Designing a nanobody against ferredoxin:thioredoxin reductase

Target, ferredoxin:thioredoxin reductase from the Asgard group (possibly one domain of it): MKEKTAEDVSKYVKQVADKRGWILHPNDDGTLDMLVDGLKDYYNRVGYFNCPCRDSYEDMKFDRDIMCPCDYAQPDIDEFGRCYCALFLDPDFDFKVEIEMIPERRPEEKW

Starting nanobody, numbered sequentially along the chain: EVQLVESGGGVVQPGGSLRLSCVASRITFLPLIMAWYRQTPGNQRDWLATIFSGGLTAYADSVKGRFTVSRDNAKNTVYLQMNSLRPEDTALYYCRDSLTNYWGQGTLVTVSS

Structure prediction before any mutation:
Amino acid sequence: MKEKTAEDVSKYVKQVADKRGWILHPNDDGTLDMLVDGLKDYYNRVGYFNCPCRDSYEDMKFDRDIMCPCDYAQPDIDEFGRCYCALFLDPDFDFKVEIEMIPERRPEEKW
Amino acid sequence: EVQLVESGGGVVQPGGSLRLSCVASRITFLPLIMAWYRQTPGNQRDWLATIFSGGLTAYADSVKGRFTVSRDNAKNTVYLQMNSLRPEDTALYYCRDSLTNYWGQGTLVTVSS
């Protein structure tokens, strides 16, 4: 397995955001770097991108719905302006509004 | 609206250890991405370590192998275990809820002989 660098992962998440019409979390306080590092470290250990904020089975068969970008990202962005880990945002996301945690959309049977 | 309170700072000799605590309150759910930073006078806050609710951790190169971040979900607490402390680790240490951008007020660590 060829390891990915942080630059590789940054390009990937940017491509996802551009394709889906989303924006990435700003990096002015380092949050984007943290999310990218989390995705990178998981990929280099397990072999696919997984949500950094969810427990993983470390088995793609059981993690398919939470591979990044996850199945829940678009509905969460539609409803709350952000995905669960806030990597992807609605392009009109208002950063002056206090950011709150959003509820887990993943069905409990898959936790 | 999360409230973060750091504790565990103090004076320690080089080579010593400290464990910092960050208690999160006024929250319905455990923060998803918690991070530790430190700041010396006249400088920006430096990122040290991050812990994700999924269990993943990340560390700055300057502390990798010496610092360990962990969380206790039952106590809504994040820890920073600091080993092999050096005088350059002297700083004000902050925890941060990365998604809400709330910061604690900090706890002072002084490493001196």

All structures and outcomes here are computed rather than measured, with each effect judged by comparing how the predicted interfaces score.

1. What does L32F do in the binder's CDR1 loop? The model cannot place the starting design reliably on the target, so L32 has no assignable contacts. Prediction: The change is damaging. The placement stays uncertain with the larger aromatic side chain, leaving no contacts to explain the result. The starting design is kept.

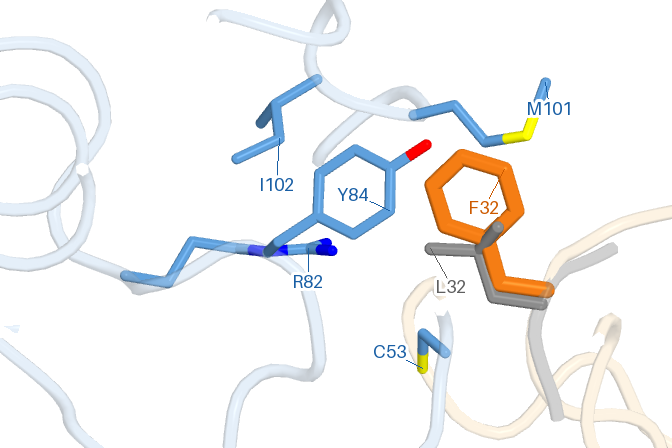
L32F is shown with target C53, R82, Y84, M101 and I102, with the old side chain gray, the new one orange and target residues blue. Only one of the repeated predictions is pictured each time, with dashes for its possible hydrogen bonds; the text goes by what most predictions agree on, which may be fewer bonds.

2. How does the binder respond to S98R, which replaces a small hydroxyl side chain in CDR3 with a long, positive one? S98 has no dependable partner in the starting design. Prediction: The change is tolerated, with about the same score. Arginine does not settle the binder into a definite position and is not carried forward.

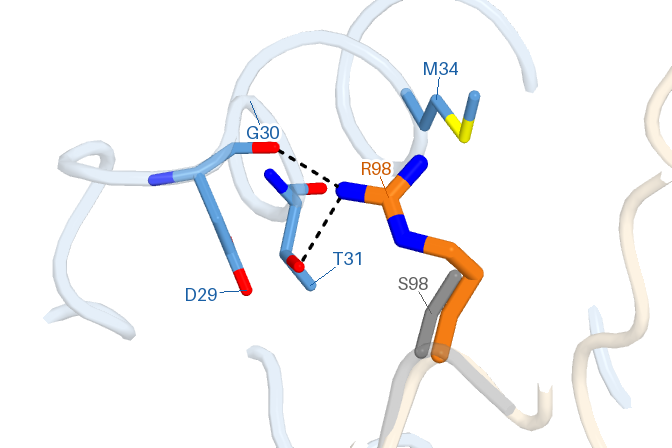
S98R is shown with target D29, G30, T31 and M34.

3. What follows from R96H, which puts a shorter, mostly neutral ring in CDR3? What R96 touches in the starting design is unclear. Prediction: The variant is about as likely to bind, by the model. Its position on the target is also unresolved, so the trial says little about this residue's role. The starting design stays.

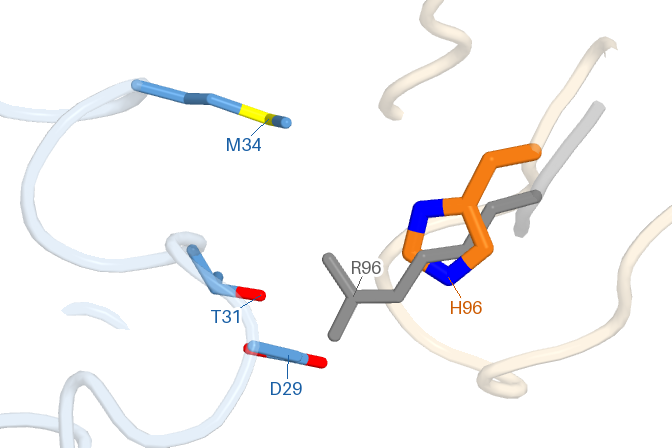
R96H is shown with target D29, T31 and M34.

4. What happens when L30P and L32D are made together in CDR1? Neither leucine has contacts that can be trusted. Prediction: The variant is inferior by the score and is dropped. It still has no reliable placement. Proline restricts the backbone and aspartate puts charge where a hydrophobic group was, but neither change can be singled out as the cause.

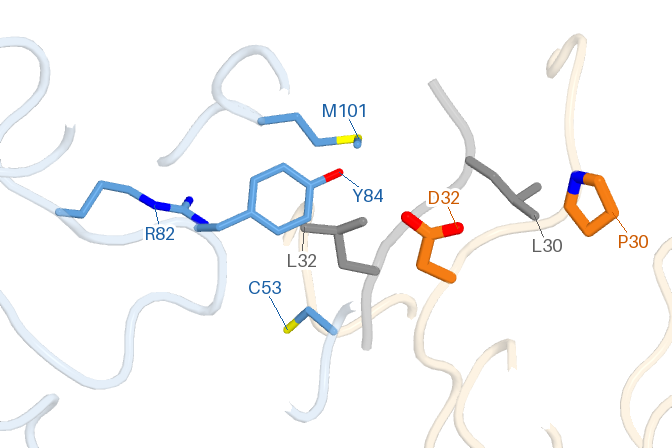
L30P and L32D are shown with target C53, R82, Y84 and M101.

5. What is the effect of F52N, which exchanges an aromatic ring in CDR2 for a small amide? F52 has no established contacts. Prediction: The modelled interface improves, and this becomes the best design so far. The binder now takes a defined position, with its N52 resting against target M34. A smaller, polar side chain may let CDR2 approach this helix, although the uncertain starting structure prevents a direct comparison.

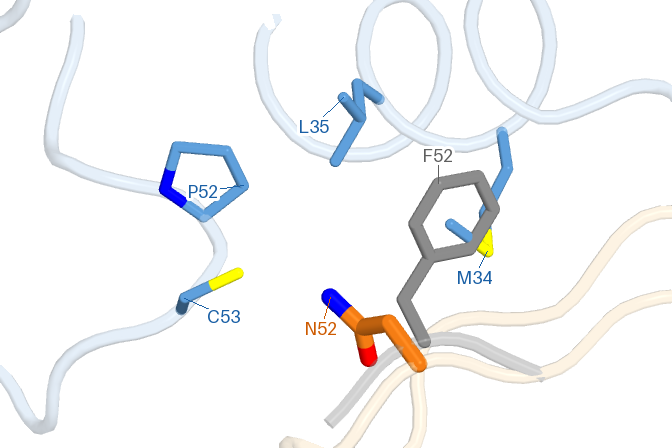
F52N is shown with target M34, L35, P52 and C53, with the earlier binder overlaid on the variant's pose.

6. How do T50L in CDR2 and T100V in CDR3 affect the design? Binder T50 hydrogen-bonds to the backbone of target D29 and lies against target M34, while binder T100 only grazes target F95 and I99. Prediction: The pair is severely damaging and is discarded. The model can no longer place the binder with confidence. Both changes remove a hydroxyl, and losing the hydrogen bond from T50 is a plausible cause, though the trial does not separate the two.

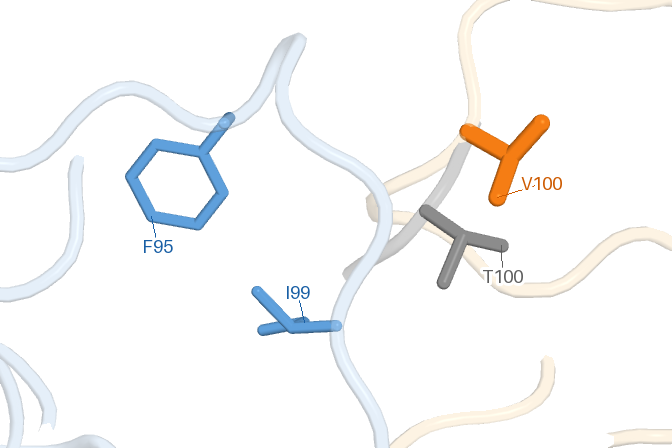
T100V is shown with target F95 and I99, with the variant overlaid on the earlier design's pose.

7. What does removing a hydroxyl from CDR3 through Y102F do? Binder Y102 leans on target E98. Prediction: The change is tolerated but brings no clear gain, so tyrosine stays. Binder F102 makes only marginal contact with target E98, which suggests that neither the hydroxyl nor close packing there contributes much in this design.

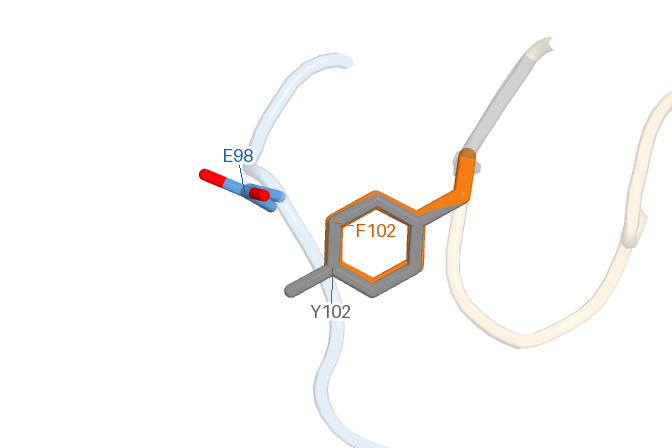
Y102F is shown with target E98, with the earlier binder overlaid on the variant's pose.

8. What comes of combining I51T in CDR2 with the charge reversal R96E in CDR3? Binder I51 brushes target M34, and binder R96 forms a salt bridge with target D29. Prediction: The score is essentially unchanged, and the pair is not kept. Binder T51 still brushes target M34, while binder E96 sits near the like charge of target D29. Elsewhere, binder L56 gains contact with target L35, and binder F29 loses target M101. The salt bridge appears dispensable, perhaps because water screens these charges or because other adjustments compensate.

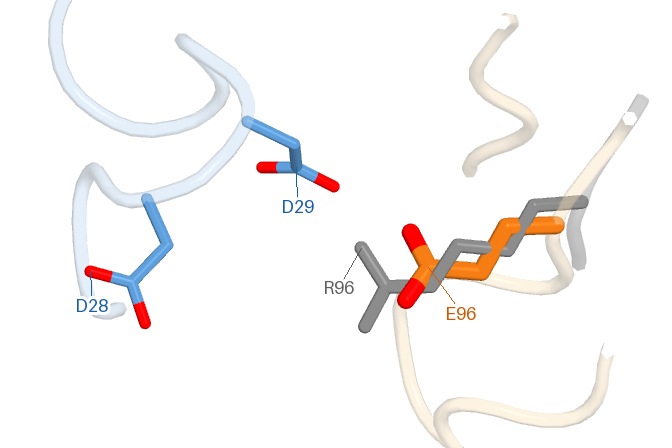
R96E is shown with target D28 and D29.

9. How does the design fare with a larger CDR2 side chain, through T57F? Binder T57 only just reaches target M34. Prediction: The change is neutral, and threonine is retained. The new ring makes similarly light contact. Binder I33 gains packing against target M34 and binder S53 hydrogen-bonds to the backbone of target C53, while binder L32 and A58 lose target C85 and M34, respectively. Position 57 seems peripheral, and the surrounding gains and losses may cancel.

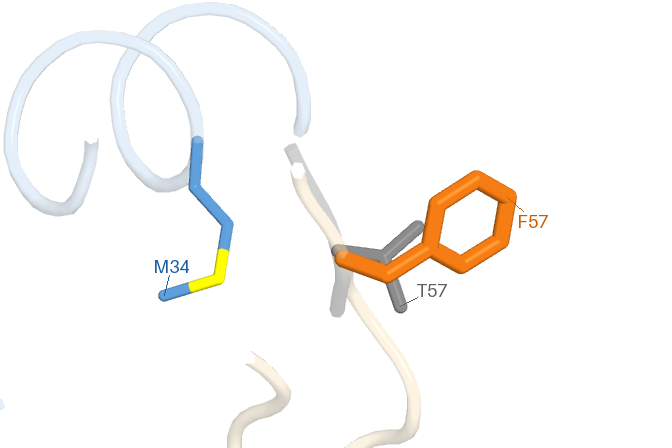
T57F is shown with target M34.

10. What do G54K in CDR2 and T100S in CDR3 do together? Binder G54 has no consistent target contact, and binder T100 lightly touches target F95 and I99. Prediction: The variant is expected to be a much stronger binder and becomes the best design so far. Binder K54 lies along target C53 and R54 and forms a salt bridge with target D55. Binder S100 meets target E98 and hydrogen-bonds to its backbone. Binder S98 also gains a hydrogen bond to target T31, and binder L99 and Y102 pack against target F93 and I99, respectively. Lysine offers reach and charge that glycine lacks, and serine may let CDR3 sit closer, but the credit belongs to the pair.

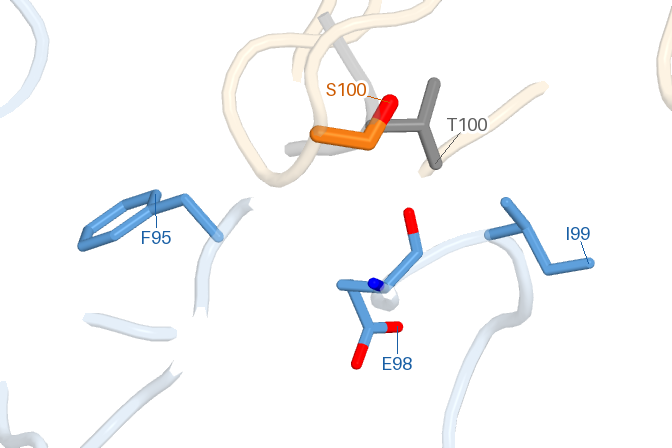
T100S is shown with target F95, E98 and I99.

11. What is the result of S98H in CDR3? Binder S98 hydrogen-bonds to target D29 and T31. Prediction: The modelled interface deteriorates, so serine stays. Histidine keeps both partners, adds a hydrogen bond to target H25 and packs against target H25 and D29. However, binder I33, L99 and Y102 lose their respective contacts with target T31, F93 and I99. The ring may gain its local interactions at the expense of the surrounding fit.

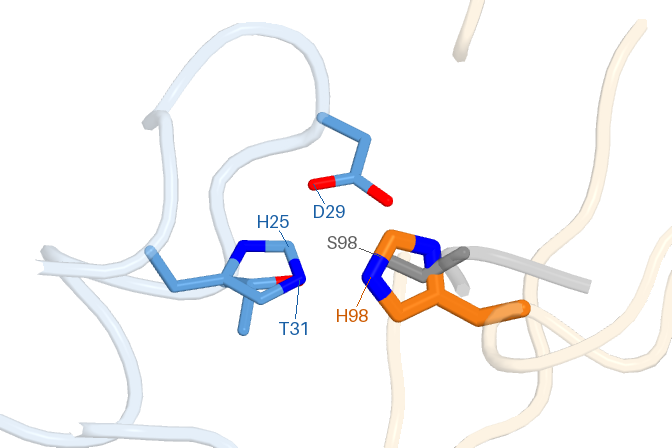
S98H is shown with target H25, D29 and T31.

12. How does L32M in CDR1 affect the interface? Binder L32 sits against target C53, C85 and M101. Prediction: The change is advantageous and joins the best design so far. Binder M32 contacts target C53 and Y84. Further away, binder L4 reaches target I99, binder L99 reaches target H25, and binder S100 hydrogen-bonds to the backbone of target K96. Flexible, unbranched methionine may fit this patch better than leucine or a rigid ring, though phenylalanine was tried only before the binder had a defined position.

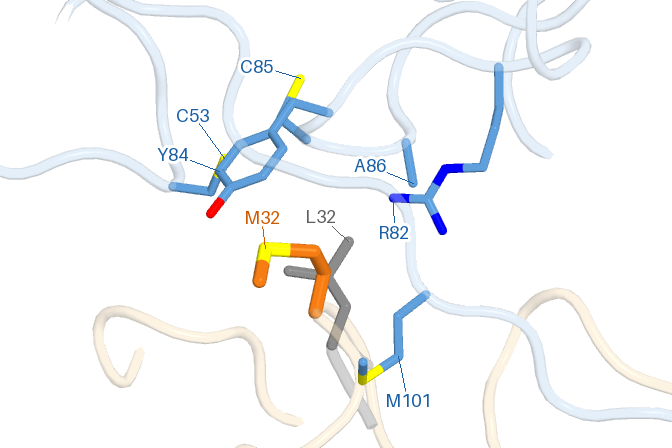
L32M is shown with target C53, R82, Y84, C85, A86 and M101.

13. What happens with K54Y in CDR2? In the best design so far, binder K54 packs against target C53 and R54 and hydrogen-bonds to the backbone of the latter. Prediction: The variant is far less likely to bind, by the model, and lysine is kept. Tyrosine contacts target C53, Y84 and M101 and gives up target R54. Binder N52 loses its hydrogen bond to the backbone of target P52, and binder L4 and L99 lose target I99 and A86, respectively. Lysine's flexible chain and charged tip probably suit this target loop in a way that a neutral ring cannot.

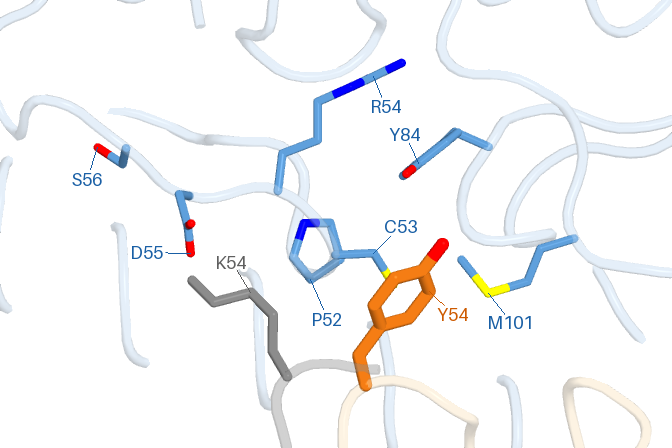
K54Y is shown with target P52, C53, R54, D55, S56, Y84 and M101.

14. What does F29E, which introduces an acid into CDR1, do? Binder F29 rests on target M101. Prediction: The change is tolerated, with little difference in score, and is not adopted. Glutamate touches the same methionine, so this contact apparently does not need an aromatic ring.

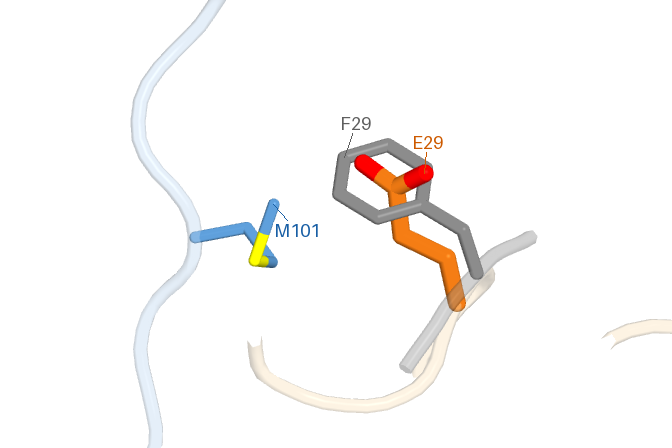
F29E is shown with target M101.

15. How does the binder respond to two conservative CDR3 changes, R96K and S98T? Binder R96 now only skims target D29, while binder S98 hydrogen-bonds to target H25, D29 and T31. Prediction: The modelled interface deteriorates sharply, and both changes are dropped. Binder K96 has no stable partner, and binder T98 presses against target D29 without serine's hydrogen bonds. Binder L56, A58 and N101 gain interactions with target P52, M34 and F95, respectively, but binder L4, I33 and L99 lose target I99, T31 and H25. Threonine's extra methyl may misalign the hydroxyl. The earlier tolerance at position 96 supports that reading, although S98T is not tested alone.

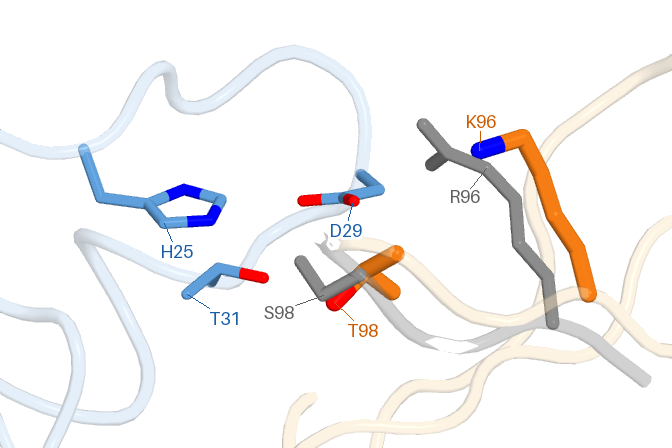
R96K and S98T are shown with target H25, D29 and T31.

16. What follows from adding positive charge through P31R in CDR1 and L56K in CDR2? Binder P31 grazes target I99, and binder L56 covers the target's helical residues M34 and G38. Prediction: A much weaker binder is expected, so neither change is kept. Binder R31 hydrogen-bonds to target Y84 and packs against it and target M101. Binder K56 forms a salt bridge with target D37 but lies near the positive target K40. The whole binder shifts, gaining salt bridges from its R96 to target D28 and D29, while its L4, F29 and M32 lose target I99, M101 and C53, respectively. The new charge pairs apparently fail to offset the disturbed packing, and either change could be responsible.

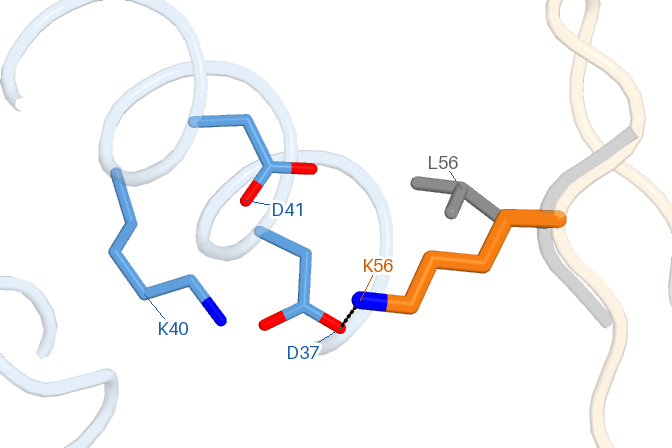
L56K is shown with target D37, K40 and D41, with the earlier binder overlaid on the variant's pose.

17. What is the effect of I33T in CDR1 together with L56I in CDR2? Binder I33 lies against target T31, and binder L56 against target M34 and G38. Prediction: The variant is far inferior by the score and is set aside. Binder T33 makes only faint contact with target T31 and M34. Binder I56 keeps leucine's partners and adds target P52, while binder A58 loses target G30. A smaller, polar residue at 33 may loosen the packing on the helix, but the changes are not separated, and these modest differences do not fully explain so large a drop.

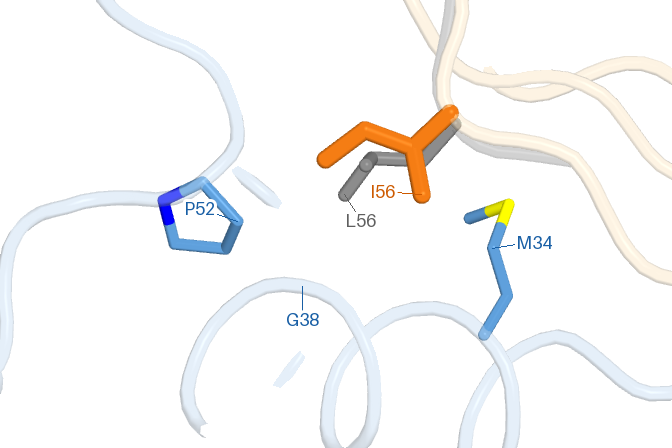
L56I is shown with target M34, G38 and P52.

The best design overall carries L32M, F52N, G54K and T100S. It is far superior to the start by the score, and its interface is predicted with confidence.

Final nanobody: EVQLVESGGGVVQPGGSLRLSCVASRITFLPMIMAWYRQTPGNQRDWLATINSKGLTAYADSVKGRFTVSRDNAKNTVYLQMNSLRPEDTALYYCRDSLSNYWGQGTLVTVSS

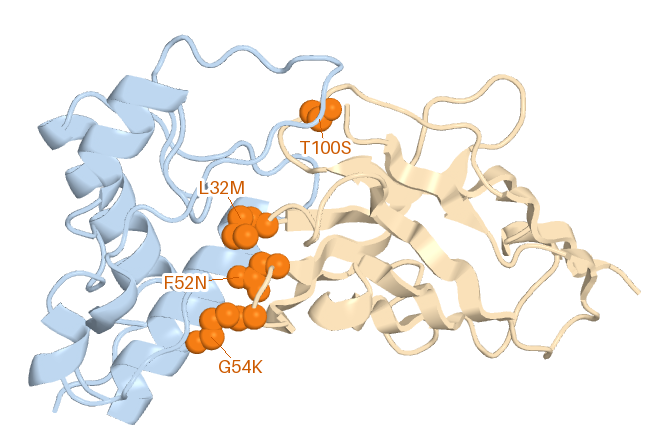
The whole final complex is shown with the target pale blue, the binder pale orange and the side chains changed by L32M, F52N, G54K and T100S as orange spheres.

At the target loop from P52 to R54, the predictions favor a small amide at binder position 52 and lysine at 54, both hydrogen-bonding to the target backbone. They also favor flexible, hydrophobic methionine at binder position 32, against target C53 and Y84. Single changes support each of these choices, and the aromatic residues tried at these positions fare worse.

In CDR3, the predictions favor serine at 98, whose small side chain suits the polar site formed by target H25, D29 and T31. Beside it, binder L99 sits in a largely hydrophobic patch that includes target A86, L89, F93 and F95, although no trial varies it. Binder S100 and N101 hydrogen-bond to the target backbone around F95 and K96, with the support for serine at 100 coming from a paired change. Binder V2, L4, D97 and Y102 gather around target I99.

Along the target stretch from D29 to G38, the predictions favor keeping hydrophobic I33 and L56 and the hydroxyl of T50 in the binder, though this evidence also comes from paired changes. Binder positions 29, 51, 57, 96 and 102 each accept a substitution without clear gain or loss. The model disfavors extra bulk at 98 once the binder is seated, as well as changes that add hydrogen bonds or salt bridges while giving up the surrounding packing.